# Side-chain substitutions in a nanobody directed at a PIN domain protein

A surface that sets exposed hydrophobic groups among charged side chains poses a double problem: a binder must cover the nonpolar parts without leaving nearby charges cut off from both water and a partner. The site examined here, on a PIN domain-containing protein from Alphaproteobacteria, was of this kind. It was largely helical, with phenylalanine, alanine and leucine lying among glutamates and arginines.

Target sequence: MRRSWQKRADIMIAIDTNIVVRYLTGDHPEQSNRARSIVNEQPVFVAVTIALETEWVLRSAYGYSRFESASALRAFCGLPTVNVEDADCIAEALDLVEKSMDFGDALHLTRTAHCDGFVTFDRKLVKTAQAAGRRSVGEA

Starting nanobody (VHH, 116 residues): EVQLVESGGGLVQPGRSLTLSCAASGFIPSGALVGWYRQAPGKQRELVAAIVNGRVEYADSVKGRFTISRDNAKNSIYLQMNSLRPEDTALYYCAARDFLDNEEYWGQGTQVTVSS

The predicted pose of the binder on its target:
């Protein structure tokens, strides 16, 4: 017990979107190398909002398709040093992207699974969610 | 270091089929995206079909007509293109993209032309 609690309690560093983006794209050799060092050398934490923003940045600033952004994020979140907020919700949201759901919508849906239902004006989201077996998603 | 060489392009009539092949030399990590992209004149390069860890994705415009497959023993990636249309005319690229190592490998492309 003594060695394990001391290590875990003392070392976990939150990282922002830019660290994740530099890691994944390598677009700035110096900063990308630093991002890789930070992530590989110690436990890091990714908030759910950082995961959401990263997916958007890869698509909007780097021209990634939705599949490419989801694949990159899934790979990053699977790294042994990376600890992700609501990892089960994020993993499920990434699976829903494969069924043509927007990642942001998917994440909103998976994070509210404890509710009796989910209401939206987005008819495509309703159709996609119901096709994926989510009967509690309805049109407003 | 990975080198990718595409083959199988050509001129075909609408409604016909082609199979594109991509021979890879060198190791492609299992977590890398392997796939086919295309670029028509004056347009941006777009993802056509890809595989990541057994997960497969297709562009909406080709779903149901194109099939991607991978033969790990031959280190090769294939694109079966059925029911070809003039709008499928493009230069087709094979690519391997390792997001964790920031490594991207692209072939030189193979031209597919579907006559109108």
């Amino acid at each position: 017990m003594r060695r394990s609690w001391q290590k875990r309690a003392d070392i976990m560093i939150a990282i922002d979107t830019n660290i994740v983006v530099r890691y994944l794209t390598g677009d700035h050799p110096e900063q990308s190398n630093r991002a890789r060092s930070i992530v590989n050398e110690q436990p890091v934490f990714v908030a759910v909002t950082i995961a959401l923003e990263t997916e958007w940045v890869l698509r909007s600033a780097y021209g990634y398709s939705r599949f490419e952004s989801a694949s990159a994020l899934r790979a990053f979140c699977g790294l042994p040093t990376v600890n992700v907020e609501d990892a089960d919700c994020i993993a499920e949201a990434l699976d829903l992207v494969e069924k043509s759901m927007d990642f942001g919508d998917a994440l909103h849906l998976t994070r509210t699974a404890h509710c009796d239902g989910f209401v939206t004006f987005d008819r495509k989201l309703v159709k996609t969610a119901q096709a994926a077996g989510r009967r509690s998603v309805g049109e407003a | 270091e990975v080198q990718l060489v595409e083959s199988g392009g050509g001129l075909v009539q609408p409604g016909r089929s082609l199979t594109l092949s991509c021979a890879a030399s060198g190791f492609i990590p299992s977590g890398a995206l392997v796939g086919w992209y295309r670029q028509a004149p004056g347009k941006q390069r777009e993802l056509v079909a890809a595989i990541v860890n057994g997960r497969v994705e297709y562009a909406d415009s080709v779903k149901g007509r194109f099939t991607i497959s991978r033969d790990n023993a031959k280190n090769s990636i294939y694109l079966q293109m059925n029911s070809l249309r003039p709008e499928d005319t493009a230069l087709y690229y094979c690519a391997a993209r390792d997001f964790l190592d920031n490594e991207e490998y692209w072939g030189q492309g193979t031209q597919v032309t579907v006559s109108s």

All structures and outcomes reported here were predicted by computation, and none was measured. Residues are numbered sequentially along each chain, not by an antibody scheme.

In the starting model, binder residues L33, L47, A50, V52 and E57 surrounded target F67, while binder Y37 and R97 engaged the adjacent target E68. From CDR3, F99 lay against target Y64, E68, S71 and A72. Each candidate carried one mutation and was compared with the reference, the best design up to that point.

## R97→G

In the R97→G variant, the binder's predicted hold on the target was far weaker. In the reference, R97 of CDR3 formed a salt bridge with target E68, whereas the candidate could not be placed reliably on the target. Glycine removes the positive charge and loosens the backbone, and either effect may have contributed. R97 was retained.

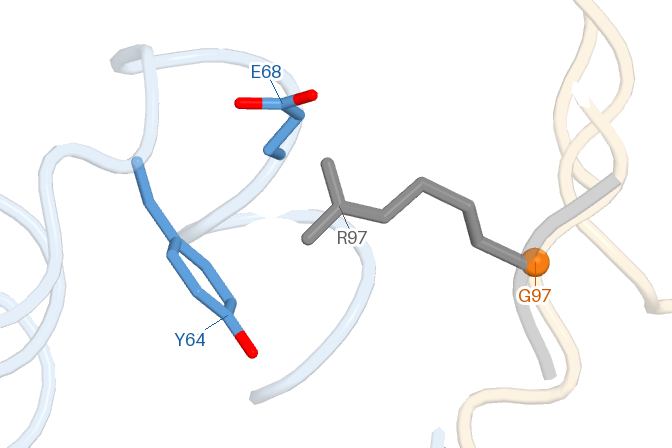
R97→G near target Y64 and E68, with the variant laid onto the reference pose, the old side chain in gray, the new residue in orange and the target residues in blue. Here and below, any dashes link polar atoms that lie close in one sampled model; the description keeps to bonds found in a majority of the models.

## N102→H

With N102→H, predicted binding went down sharply, and the mutation was dropped. N102 in CDR3 had hydrogen-bonded to the backbone of target Y23 and L24 and rested against target G26. No dependable binding mode emerged with histidine. Backbone partners have little freedom to adjust, so the larger ring probably could not reproduce the amide's geometry.

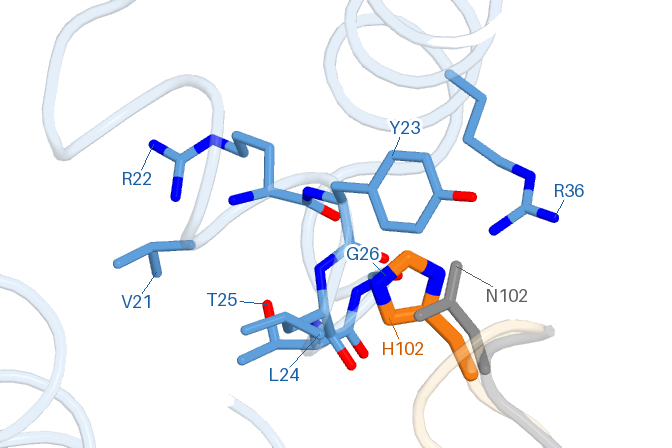
N102→H, superposed on the reference pose, beside target V21 through G26 and R36.

## A50→N

A50→N merited attention because it greatly impaired modelled binding. The methyl group of A50 in CDR2 had sat against target F67, and with asparagine the arrangement of the complex became uncertain. A larger, polar side chain plausibly crowded the aromatic ring. The reference was unchanged.

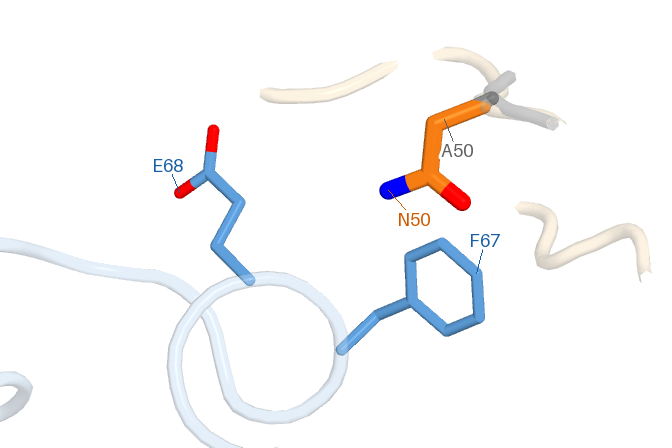
A50→N, overlaid on the reference pose, with target F67 and E68.

## E57→W

The E57→W variant had a weaker computed hold on the target and was set aside. E57 in CDR2 had lain against target F67. Although tryptophan can in principle stack with phenylalanine, the candidate yielded no trustworthy pose, suggesting that the added bulk or the lost charge was poorly tolerated.

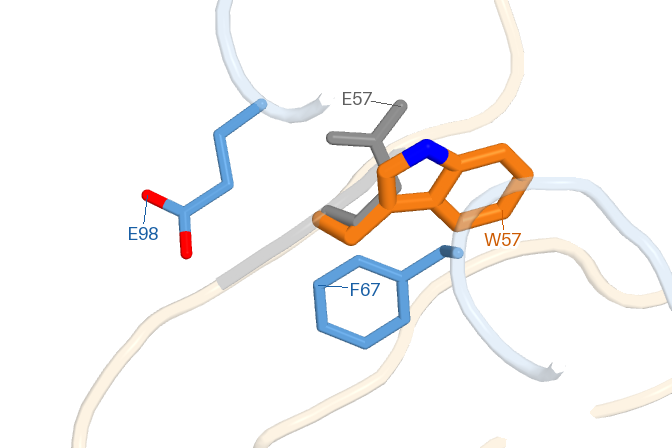
E57→W, laid onto the reference pose, with target F67 and E98.

## E57→D

For E57→D, predicted binding went up. Aspartate preserved both the negative charge and the contact with target F67, and binder R55 now also packed against that ring. Shortening the side chain by one methylene may have let CDR2 settle more closely around it. This candidate became the reference.

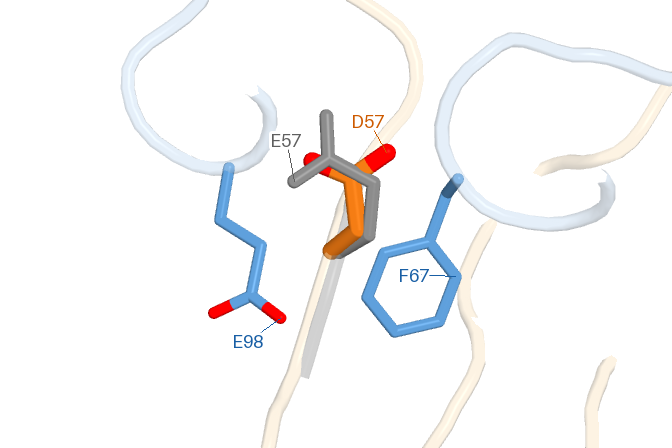
E57→D with target F67 and E98.

## L100→W

L100→W was notable because it severely impaired predicted binding. L100 in CDR3 had covered target A75 and L79 while its backbone hydrogen-bonded to target R36. The tryptophan candidate had no well-defined placement. Since both residues are hydrophobic, size or shape was the likelier difficulty, and leucine was kept.

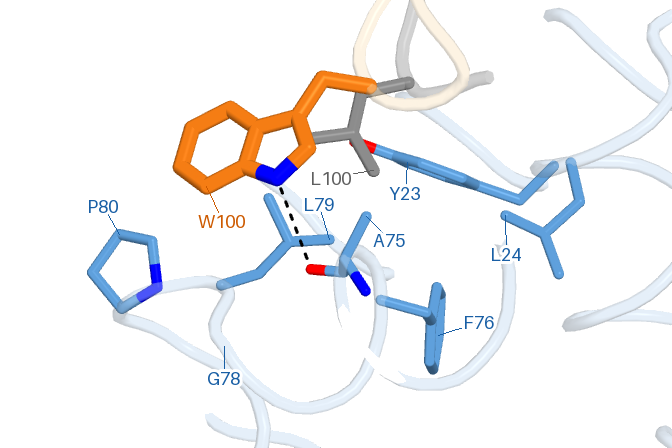
L100→W among target Y23, L24, A75, F76, G78, L79 and P80.

## D101→Y

In the D101→Y variant, the modelled hold on the target was weaker. In the reference, D101 of CDR3 formed a salt bridge with target R36, which tyrosine only grazed. The bulky ring apparently offered little in exchange for the ion pair, and the mutation was not carried forward.

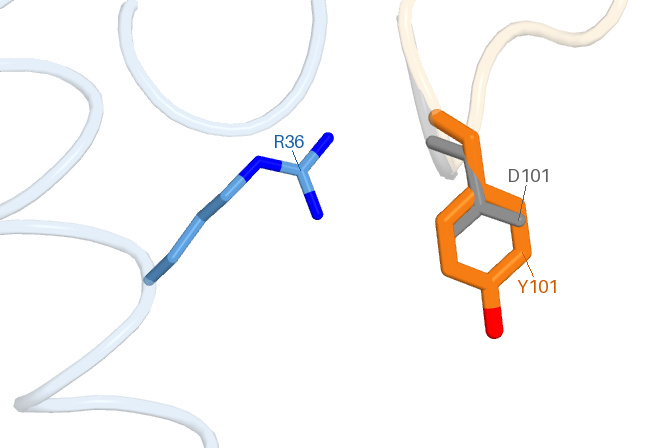
D101→Y beside target R36.

## N102→S

With N102→S, computed binding fell steeply, so asparagine stayed. In this reference, binder N102 hydrogen-bonded to target R36 as well as to the backbone of Y23 and L24, and it still touched G26. The serine candidate could not be positioned with confidence. Serine was probably too short to span these partners; together with the histidine result, this suggested that polarity alone was insufficient.

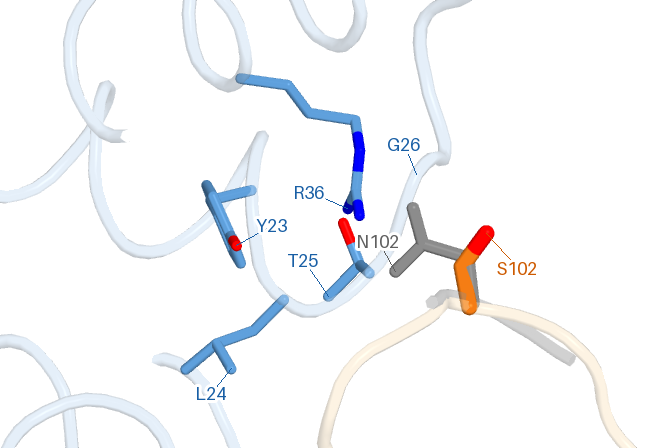
N102→S, superposed on the reference pose, with target Y23 through G26 and R36.

## R55→Q

R55→Q deserved a look because it impaired predicted binding. R55 in CDR2 had formed salt bridges with target D95 and E98 and packed against F67, R74 and E98. Glutamine retained only the packing on E98. Removing a positive charge from beside target R74 apparently did not compensate for the lost interactions, and R55 was kept.

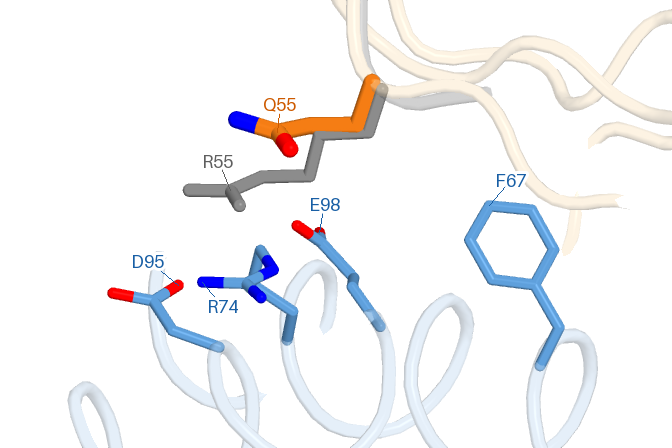
R55→Q with target F67, R74, D95 and E98.

## L100→D

The L100→D variant was predicted to hold the target far more weakly and was discarded. Leucine's packing on target A75 and L79 and its backbone hydrogen bond to R36 disappeared. Aspartate found no consistent partner, and the binder adopted a different pose. A carboxylate is costly to strip of water against nonpolar groups, which may explain the shift.

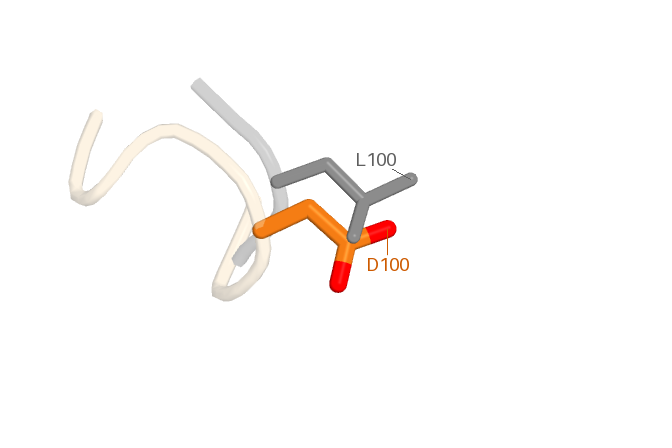
L100→D, with the reference binder laid onto the new pose and no target residue near enough to draw.

## D101→Q

For D101→Q, modelled binding rose, and the mutation joined E57→D in the reference. The salt bridge to target R36 gave way to a marginal contact, just as it had with tyrosine. The contacts therefore did not explain the opposite outcomes, although the gain indicated that this ion pair was dispensable.

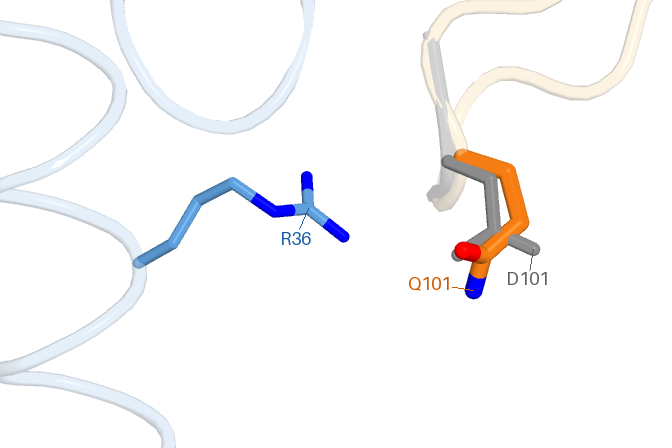
D101→Q beside target R36.

## A50→G

A50→G was of interest because it improved predicted binding. Glycine scarcely reached target F67, on which alanine had packed. Elsewhere, binder framework residue D60 gained a salt bridge with target R66, although binder K63 also came near that like charge. Removing the methyl group may have allowed a closer approach, consistent with the poor result for the larger asparagine. The mutation was carried forward.

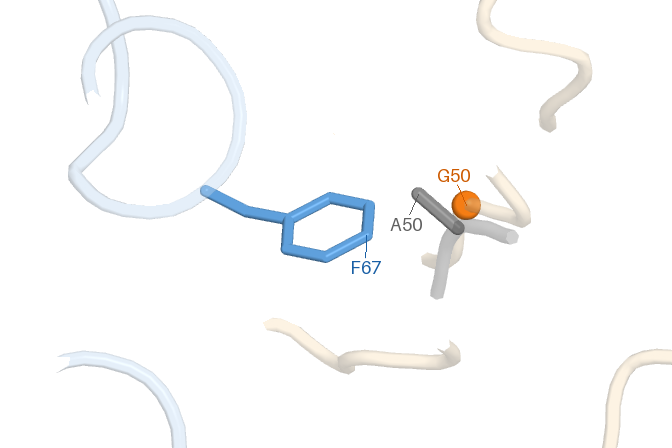
A50→G beside target F67.

## D57→I

In the D57→I variant, the computed hold on the target was much weaker. By this stage binder D57 formed a salt bridge with target R66 in addition to touching F67. Isoleucine, branched and uncharged, gave no reliable complex, possibly owing to both its shape and its inability to pair with arginine. Aspartate was retained.

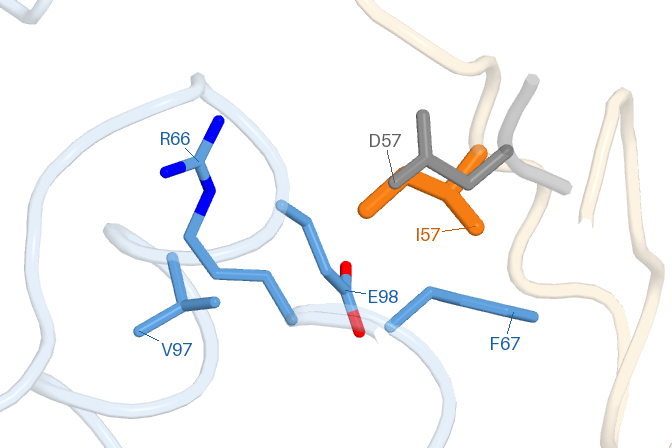
D57→I with target R66, F67, V97 and E98.

## D57→A

With D57→A, predicted binding dropped sharply, and the reference stood. Alanine still packed against target F67, but the salt bridge from position 57 to target R66 was lost, as was that from binder D60. Contact with the ring thus appeared insufficient without the acidic group.

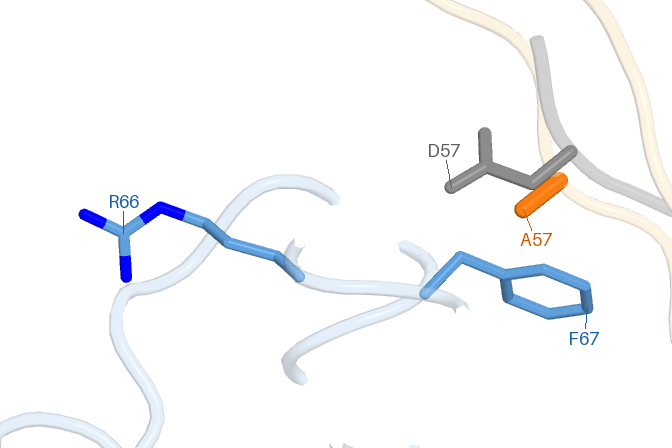
D57→A with target R66 and F67.

## R97→S

R97→S warranted attention because it impaired modelled binding. The salt bridge to target E68 was lost, and serine made no persistent contact. Binder L47 gained packing against target S65, which evidently did not make up the difference. As with glycine, the result pointed to a need for the positive charge, and R97 was kept.

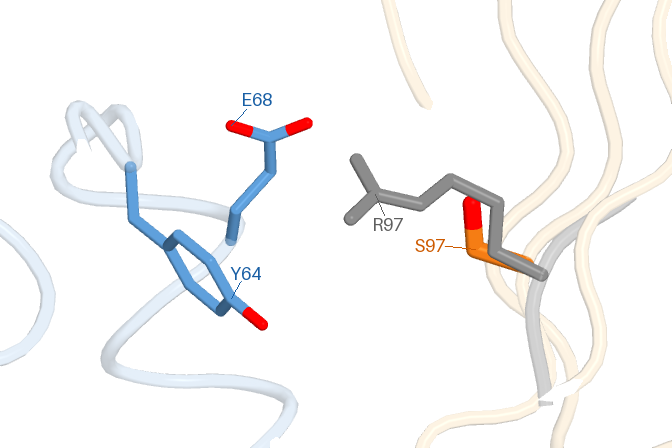
R97→S with target Y64 and E68.

## A50→G/E57→D/D101→Q

The best design overall combined A50→G/E57→D/D101→Q. Its predicted binding was far better than that of the starting nanobody, and its interface was modelled with confidence.

Final sequence: EVQLVESGGGLVQPGRSLTLSCAASGFIPSGALVGWYRQAPGKQRELVAGIVNGRVDYADSVKGRFTISRDNAKNSIYLQMNSLRPEDTALYYCAARDFLQNEEYWGQGTQVTVSS

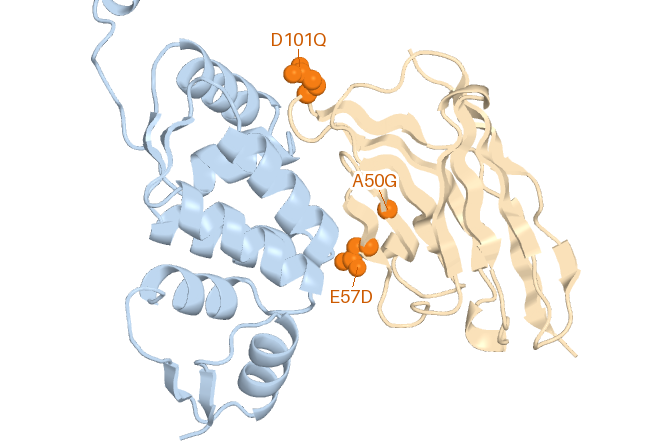
The whole final complex, with the target in pale blue, the binder in pale orange and the A50→G/E57→D/D101→Q positions as orange spheres.

## What the predictions favored at this site

The predictions favored a binder that enclosed target F67 and paired the charges around it. Binder L33, L47 and V52 supplied nonpolar contacts to the ring, Y37 hydrogen-bonded to target E68, and F99 covered target Y64, E68 and A72, although none of these binder positions was varied. Among the tested positions, arginine was preferred at 97, opposite target E68, and at 55, opposite target E98. Position 57 did best with a short acidic side chain, which joined binder D60 in pairing with target R66, and position 50 did best with no side chain at all.

In CDR3, the models favored a medium-sized aliphatic residue, leucine, at 100 against target A75 and L79, and asparagine at 102 for hydrogen bonds to the backbone of target Y23 and L24 and to R36. Position 101 contributed little direct contact in the final design and fared best as glutamine.

The changes to avoid, according to the predictions, were removing the charge at binder position 55, 57 or 97, placing a larger polar residue at 50 or an acid at 100, exchanging N102 for histidine or serine, and introducing large aromatic side chains at 57, 100 or 101.